# A nanobody against a DUF1653 domain-containing protein

The target was a DUF1653 domain-containing protein from an Anaerolineae bacterium.

Target sequence: MNEQPEPIQMLERRFNLFPARFTWRGRVYHVDAVNECKTMSGRFDSHGMHHYWVRSDGQLLHLCEVFPRNDWLIYRDSQE

Starting nanobody, numbered sequentially along the chain: EVQLVESGGGVVQPGGSLRLSCAASGFTFSRYSMYWYRQAAGIERELIASITSRGSIVYVDSVKGRFTISRDNSENTMYLQMNSLRAEDTGLYYCAARRGPFLVPLYDDDVDYWGQGTLVTVSS

Predicted starting complex, target first:
């Protein structure tokens, strides 16, 4: 609602799908697990989003891949 | 002693079906997330399906719609139903386990236990 996602650069994904390593605000983040994922599609079109809740250095981070352009975003959960 | 024992592999023609089983012992099965991996010759072992301790399921794109993962906690067994098999499905299929409700372990070191594998050959 009030949270604007920020762009990230995806450096590595595993199994052609899951985010594994990315850059956000000039730092490299390593994912060690995907805790949950959810696919949201708008309609019959290829527009959609893959949401990932991932573990990185003990933190739970919320990433998103946006189709069809394959842009990657991170949601800022400010105190979490 | 922890054991994961895969069974059900074999030789099938393209378009055929196989059902794999993974019998687990030596740990509290219901607390573990379970995974199927496969490895073709000369290729890194890849995740193909997950079923968490809480019942969440994911498939990689190459098997969606063709493979079905399931588990039976009363029998300490996980299954993989493989339909519409293709030549590229040929490989060694491994059962894997990780404690907790983690949907995807990203690296082999993130898996707690591995089985020995069961061979699936899809031959035209």
């Amino acid at each position: 609602m009030n949270e604007q996602p920020e762009p990230i650069q995806m450096l590595e994904r595993r199994f052609n799908l899951f985010p594994a390593r990315f850059t956000w605000r000039g730092r490299v983040y390593h994912v060690d697990a995907v805790n949950e994922c959810k696919t949201m599609s708008g309609r019959f079109d290829s527009h959609g989003m893959h949401h990932y809740w991932v573990r990185s250095d003990g933190q739970l981070l919320h990433l998103c891949e946006v189709f069809p352009r394959n842009d990657w975003l991170i949601y800022r959960d400010s105190q979490e | 002693e922890v054991q994961l024992v895969e069974s059900g592999g074999g030789v099938v023609q393209p378009g055929g079906s196989l059902r794999l089983s993974c019998a687990a012992s030596g740990f509290t099965f219901s607390r573990y997330s379970m995974y199927w991996y496969r490895q073709a010759a000369g290729i890194e072992r890849e995740l193909i399906a997950s079923i968490t301790s809480r019942g969440s399921i994911v498939y990689v794109d190459s098997v969606k719609g063709r493979f079905t993962i399931s588990r039976d906690n009363s029998e300490n067994t996980m299954y993989l139903q493989m339909n519409s098999l293709r030549a590229e499905d040929t490989g060694l299929y491994y059962c894997a386990a990780r404690r907790g409700p983690f949907l995807v372990p990203l690296y082999d070191d993130d898996v707690d236990y591995w089985g020995q594998g069961t061979l699936v050959t899809v031959s035209s």

All structures were predicted and all binding outcomes inferred from them, with nothing measured.

## 1. P101T/L103K

The CDR3 pair P101T/L103K was computed to be strongly unfavorable relative to the starting design. Binder P101 had only grazed target N35, whereas L103 had formed a backbone-to-backbone hydrogen bond with target V34 and rested against E36 and C37. The variant could not be placed reliably, and the starting design remained the incumbent.

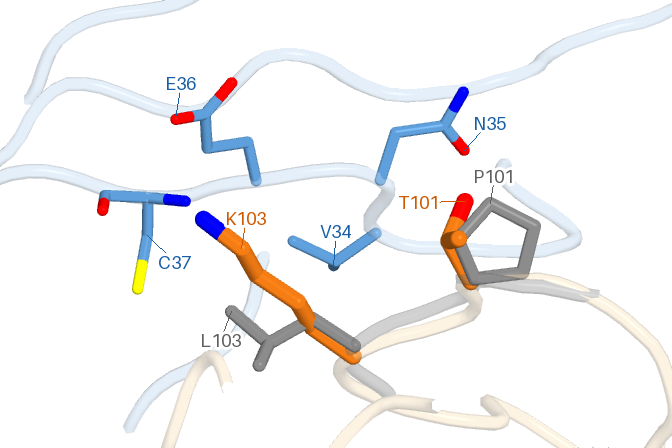
P101T/L103K is laid onto the incumbent's pose beside target V34, N35, E36 and C37, with old side chains gray, new ones orange and target residues blue. In every panel, a dashed line is a polar contact in that particular model; some don't hold up in repeat predictions, and the text doesn't count them.

## 2. S56F/P101N

Predicted binding was far weaker with S56F/P101N. Binder S56, in CDR2, had made no consistent contact, and P101 had lain at the fringe of target N35. No dependable pose emerged, and these sparse earlier contacts did not explain so large a loss.

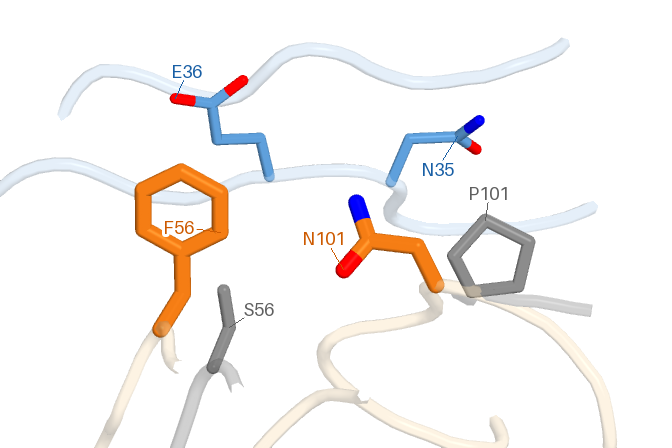
S56F/P101N is shown with target N35 and E36.

## 3. L103Y/L106K

L103Y/L106K had a large negative predicted effect. Both leucines had belonged to the interface, with binder L106 lying against target R14, A20 and V31 and hydrogen-bonding to R14 through its backbone. Lysine may have been ill suited to a site made of nonpolar groups and another positive charge, but the pose was uncertain and either mutation could have contributed.

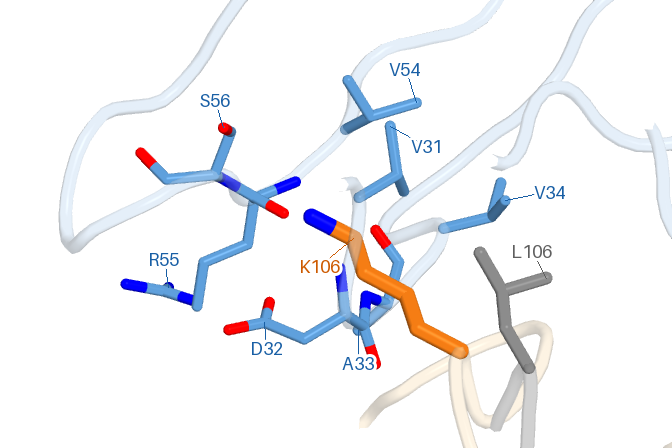
L106K is laid onto the incumbent's pose near target V31 to V34 and V54 to S56.

## 4. L103Y

On its own, L103Y weakened predicted binding. Leucine had fitted against target E36 and C37, and the larger, stiffer tyrosine perhaps disturbed the adjoining backbone pairing with V34, although no reliable pose showed this. The loss was smaller than in variant 3, suggesting that L106K had added a penalty there.

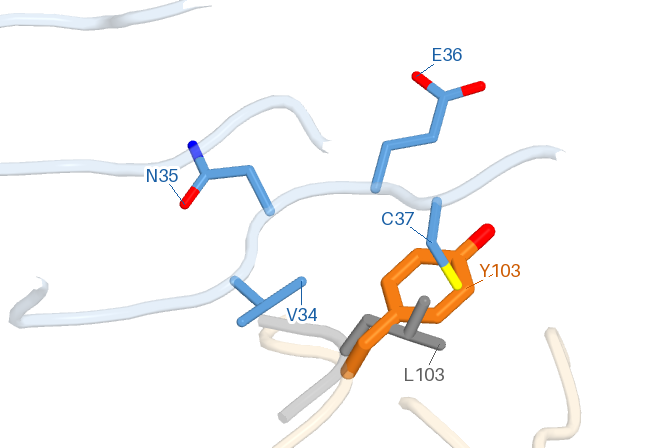
L103Y appears beside target V34, N35, E36 and C37.

## 5. V58A/L106G

The predicted effect of V58A/L106G was strongly negative. Binder V58 had touched target F18 and C37, while L106 had covered target R14, A20 and V31. Both mutations removed nonpolar surface, and glycine also loosened the backbone. Either change might explain why the variant found no well-defined position.

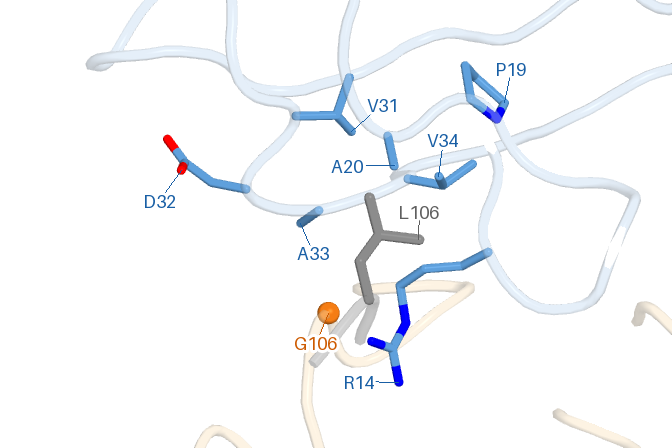
L106G is shown among target R14, P19, A20 and V31 to V34.

## 6. Y59W

Y59W, in CDR2, was computed to be unfavorable. The binder's tyrosine had no persistent contact with the target, and the tryptophan variant lacked a trustworthy pose, so the contacts left the result unexplained.

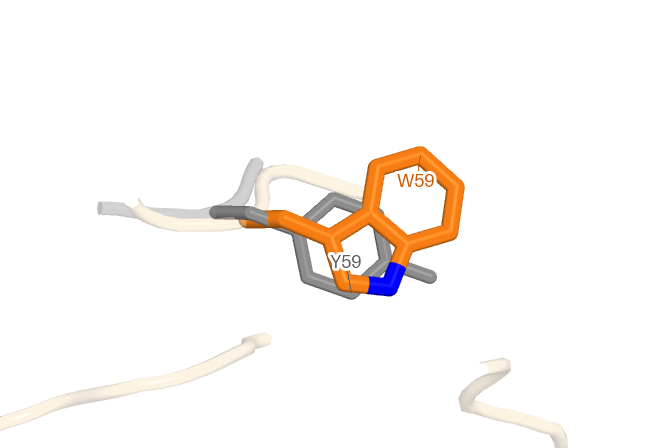
Y59W is shown with no target residue near enough to be drawn.

## 7. P101T

P101T left predicted binding essentially unchanged. Threonine, like proline, only brushed target N35, although elsewhere binder Y107 lost its hydrogen bond to target E12. This neutral result pointed to L103K as the likelier cause of the loss in variant 1. The mutation was not carried forward.

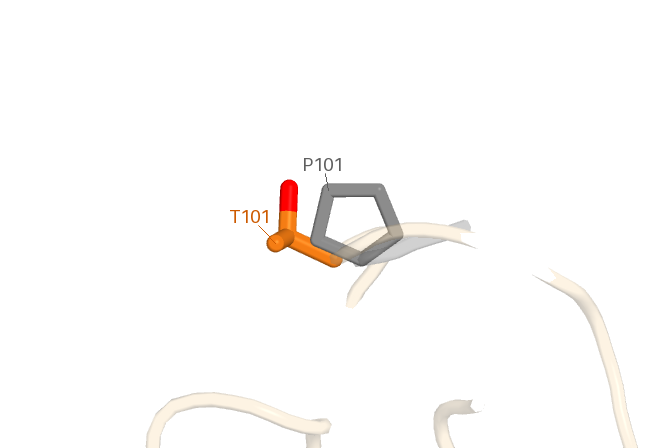
P101T is shown alone, with no target residue within drawing range.

## 8. L106Y/D110K

Predicted binding was stronger with L106Y/D110K, and this variant became the incumbent. Binder Y106 kept the leucine's contacts with target R14, A20 and V31 and extended to F18, P19, D32, A33 and V34. Its hydroxyl hydrogen-bonded to the backbone of target P19, and its own backbone paired with that of D32.

Binder D110 had skimmed target D32, whereas K110 made no lasting contact. Binder Y107 exchanged target E12 and R14 for D32, and binder L103 gained packing against target V34. Fuller occupation of the site around position 106 was a plausible cause of the gain, as was relief of repulsion between two aspartates, but the mutations were not tested separately.

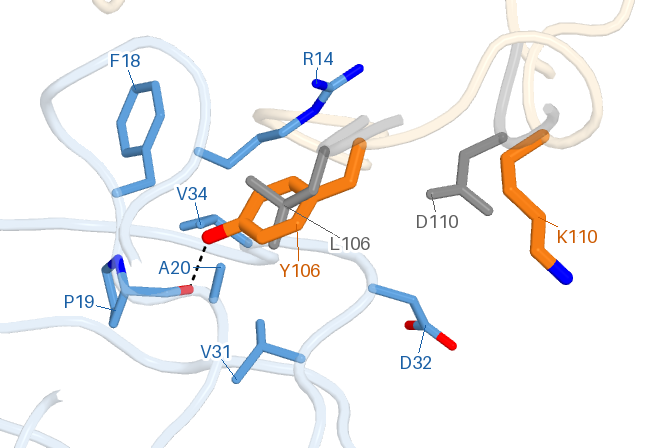
L106Y/D110K is shown with target R14, F18, P19, A20, V31, D32 and V34.

## 9. S56G/L103V

S56G/L103V was computed to be highly unfavorable. In the new incumbent, binder S56 had hydrogen-bonded to target E36, and L103 had lain across target V34, E36 and C37. Glycine removed the hydroxyl and valine shortened the nonpolar reach, so the hold around E36 may have suffered twice. The new pose was too uncertain to confirm this.

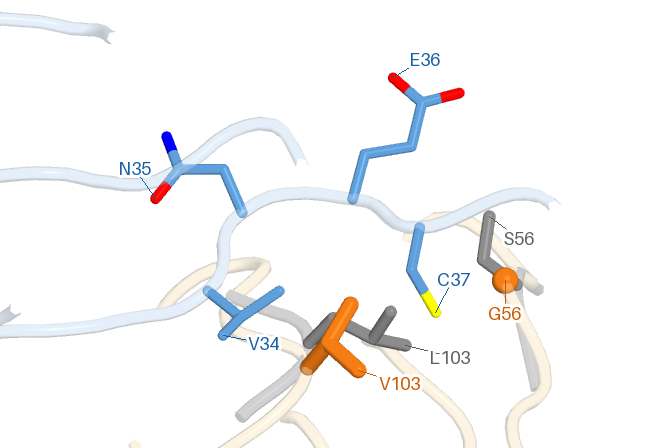
S56G/L103V appears with target V34 to C37.

## 10. F102V

F102V had a positive predicted effect and joined L106Y/D110K in the incumbent. The binder's phenylalanine had leaned on target N35, while valine made only glancing contact with A33, V34 and N35. Added packing therefore did not explain the gain. A β-branched residue may have favored the extended backbone with which the neighboring binder residues paired with the target strand.

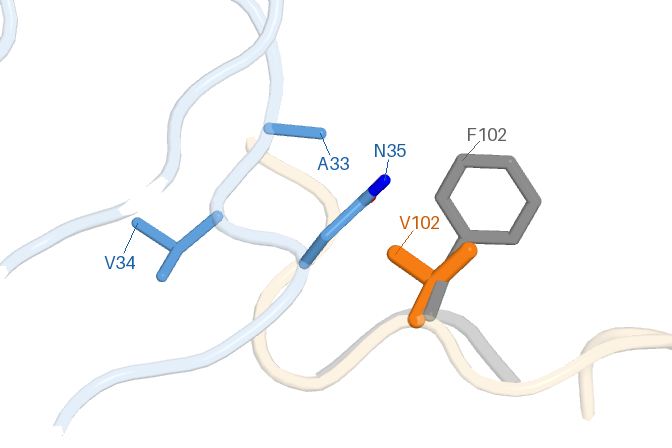
F102V is shown beside target A33, V34 and N35.

## 11. Y59G/V102G

With Y59G/V102G, predicted binding became much weaker. Binder Y59 had lightly touched target L17, and V102 had done the same along target A33 to N35. Little direct contact was at stake, yet no convincing pose remained. The two glycines possibly made CDR2 and CDR3 too flexible.

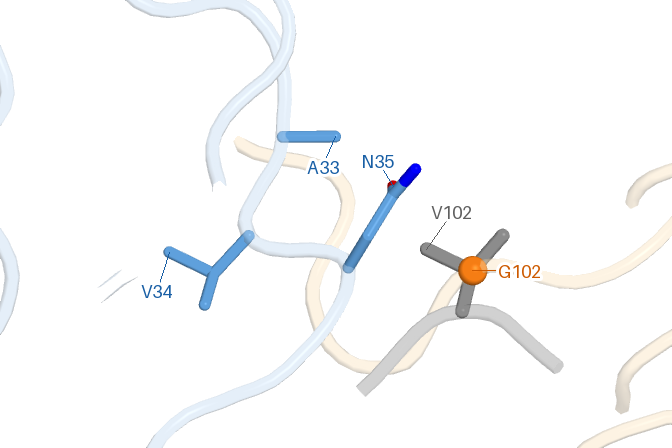
V102G is drawn with target A33, V34 and N35.

## 12. P105Y/Y107Q

A large negative effect was predicted for P105Y/Y107Q. Binder P105 had sat at the margins of target F15, D32 and A33, and Y107 had rested on target D32. The variant had no secure placement, which could have reflected the loss of proline's backbone restraint, of the aromatic surface at 107, or of both.

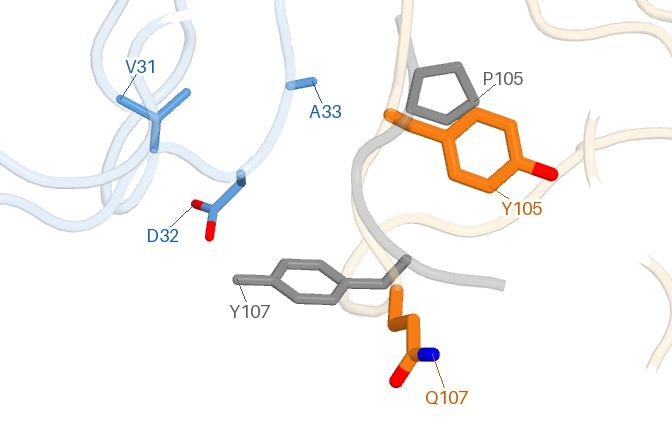
P105Y/Y107Q is shown near target V31, D32 and A33.

## 13. S56F/P105G

S56F/P105G gave far weaker predicted binding. Phenylalanine could not reproduce the serine's hydrogen bond to target E36, and glycine replaced a rigid link between binder V104 and Y106, both closely engaged with the target. Without a credible pose, these remained possible causes only.

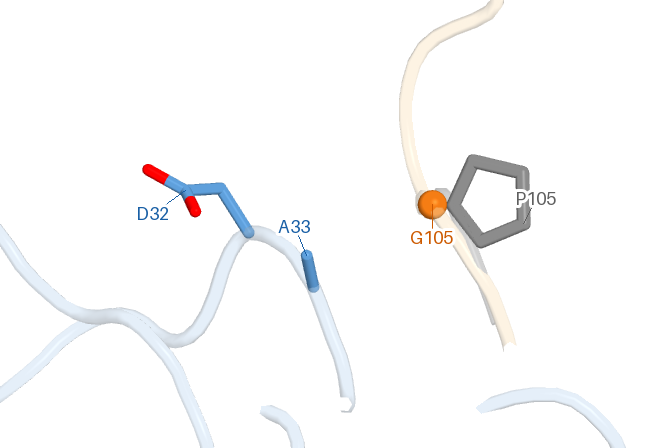
P105G appears next to target D32 and A33.

## 14. V102L/P105D

The combination V102L/P105D was computed to be very unfavorable. Both original residues had met the target only lightly, and the variant's position could not be established. Aspartate at 105 would have brought a negative charge near target D32 while removing the proline ring, although a cost from leucine at 102 could not be excluded.

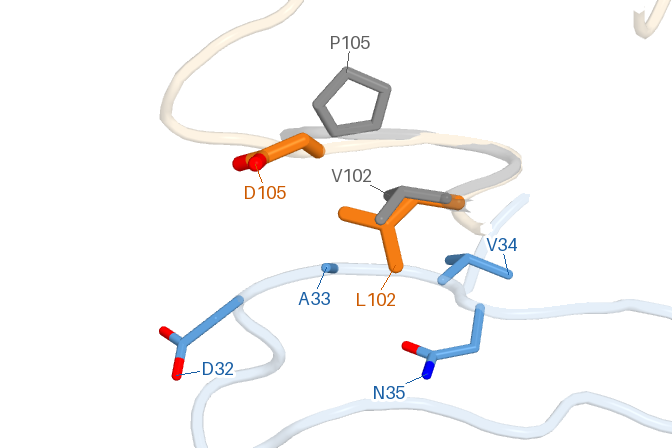
V102L/P105D is shown along target D32 to N35.

## 15. Y106M/Y107W

Y106M/Y107W was computed to be favorable, and both mutations entered the incumbent. Binder M106 gave up the tyrosine's contacts with target P19 and V34 but kept its backbone hydrogen bonds to R14 and D32, along with packing against R14, F18, A20, V31, D32 and A33. Where binder Y107 had touched target D32, W107 lay against R14 and A20 and hydrogen-bonded to the backbone of V31.

Binder K110 now formed a salt bridge with target D32, and binder E46 regained contact with target F15. Binder S56 lost its bond to target E36, and L103 its packing on target V34. The flexible methionine may have left room for the indole ring, freeing D32 for the lysine, but neither mutation could be credited alone.

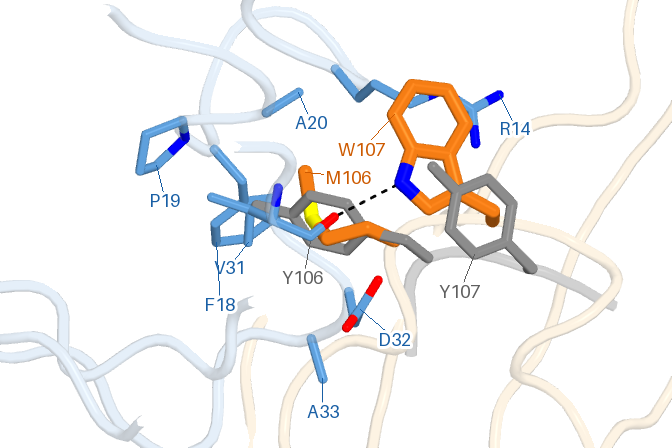
Y106M/Y107W is shown among target R14, F18, P19, A20 and V31 to A33.

## 16. V102S/L103K

The predicted effect of V102S/L103K was sharply negative. Binder V102 had been peripheral, but L103 had still paired with target V34 and packed against E36 and C37. As in variant 1, a design with lysine at 103 had no reliable pose, suggesting that nearby target E36 did not make a positive charge an adequate substitute for leucine.

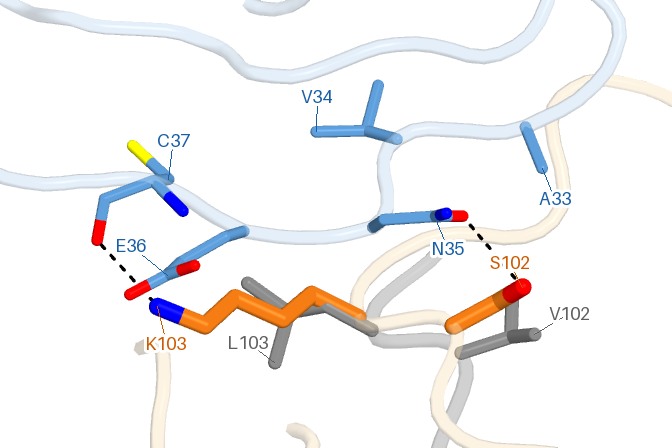
V102S/L103K is drawn beside target A33 to C37.

## 17. V58S/M106T

V58S/M106T weakened predicted binding. Binder S58 scarcely reached target F18, against which valine had packed. Binder T106 retained the backbone bonds to target R14 and D32 and added hydrogen bonds to the backbone of D32 and A33, but no longer packed against F18 or A33. Both mutations thus withdrew nonpolar contact from F18, and the extra polar bonds apparently did not compensate.

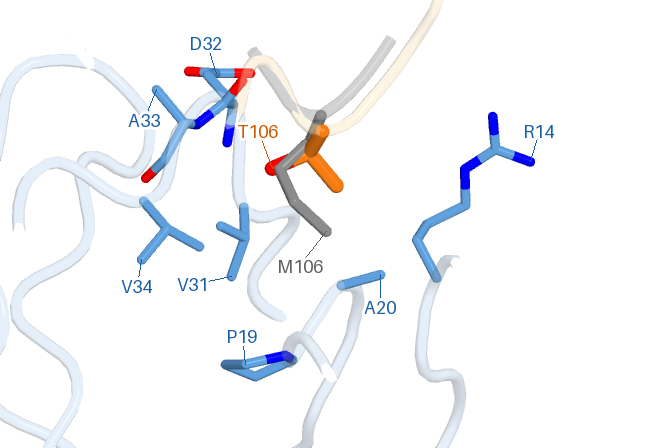
M106T is shown with target R14, P19, A20 and V31 to V34.

## 18. P105Y/M106W

Predicted binding was much weaker for P105Y/M106W. Binder M106 had fitted between target R14, F18, A20 and the V31 to A33 segment, with P105 alongside. Two adjacent aromatic rings may have crowded this region, but no clear pose was obtained. P105Y had also been part of the large loss in variant 12, so tryptophan could not be singled out.

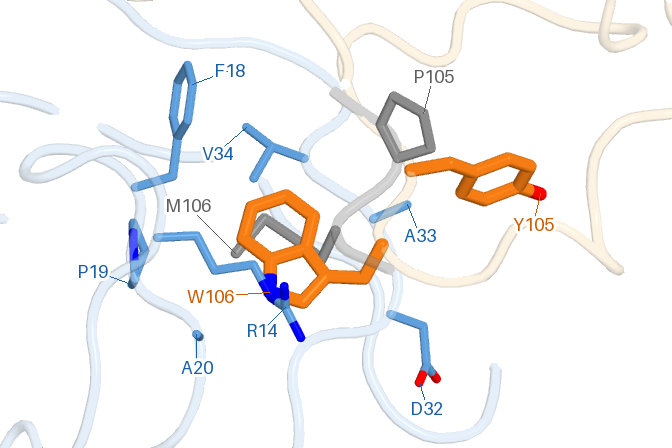
P105Y/M106W appears with target R14, F18, P19, A20 and D32 to V34.

## The resulting design and the target's preferences

The best design overall was variant 15, which differed from the start by F102V/L106M/Y107W/D110K. Its predicted binding was far stronger than that of the starting nanobody, and its interface was modelled with moderate confidence.

Final sequence: EVQLVESGGGVVQPGGSLRLSCAASGFTFSRYSMYWYRQAAGIERELIASITSRGSIVYVDSVKGRFTISRDNSENTMYLQMNSLRAEDTGLYYCAARRGPVLVPMWDDKVDYWGQGTLVTVSS

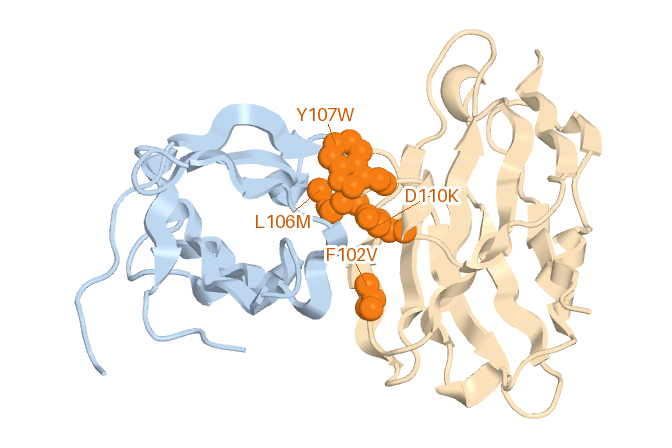
The final complex is shown with the target pale blue, the binder pale orange and the side chains that differ from the start as orange spheres.

The predictions favored a CDR3 that paired its backbone with a target strand, through binder L103 and V104 at target V34 and binder position 106 at target D32. Leucine was preferred at 103. Position 106 was best served by a sizable, largely nonpolar side chain reaching target F18, A20 and V31, either tyrosine or, alongside W107, methionine. In that last arrangement, tryptophan at 107 covered target R14 and A20, and lysine at 110 complemented target D32. Around this core, binder V58 and V104 supplied nonpolar contact to target F18. Binder E46, L47 and V104 met target F15, and binder E44 formed a salt bridge with target R14, although these four positions were never varied.

At the lightly contacting positions, the predictions favored valine over phenylalanine at 102 and tolerated threonine at 101. They argued against tyrosine at 103 and tryptophan at 59. On the less direct evidence of paired mutations, they also disfavored lysine or valine at 103, small or charged residues at 106, a smaller side chain at 58, new glycines in the binding loops, and replacement of binder S56 or P105.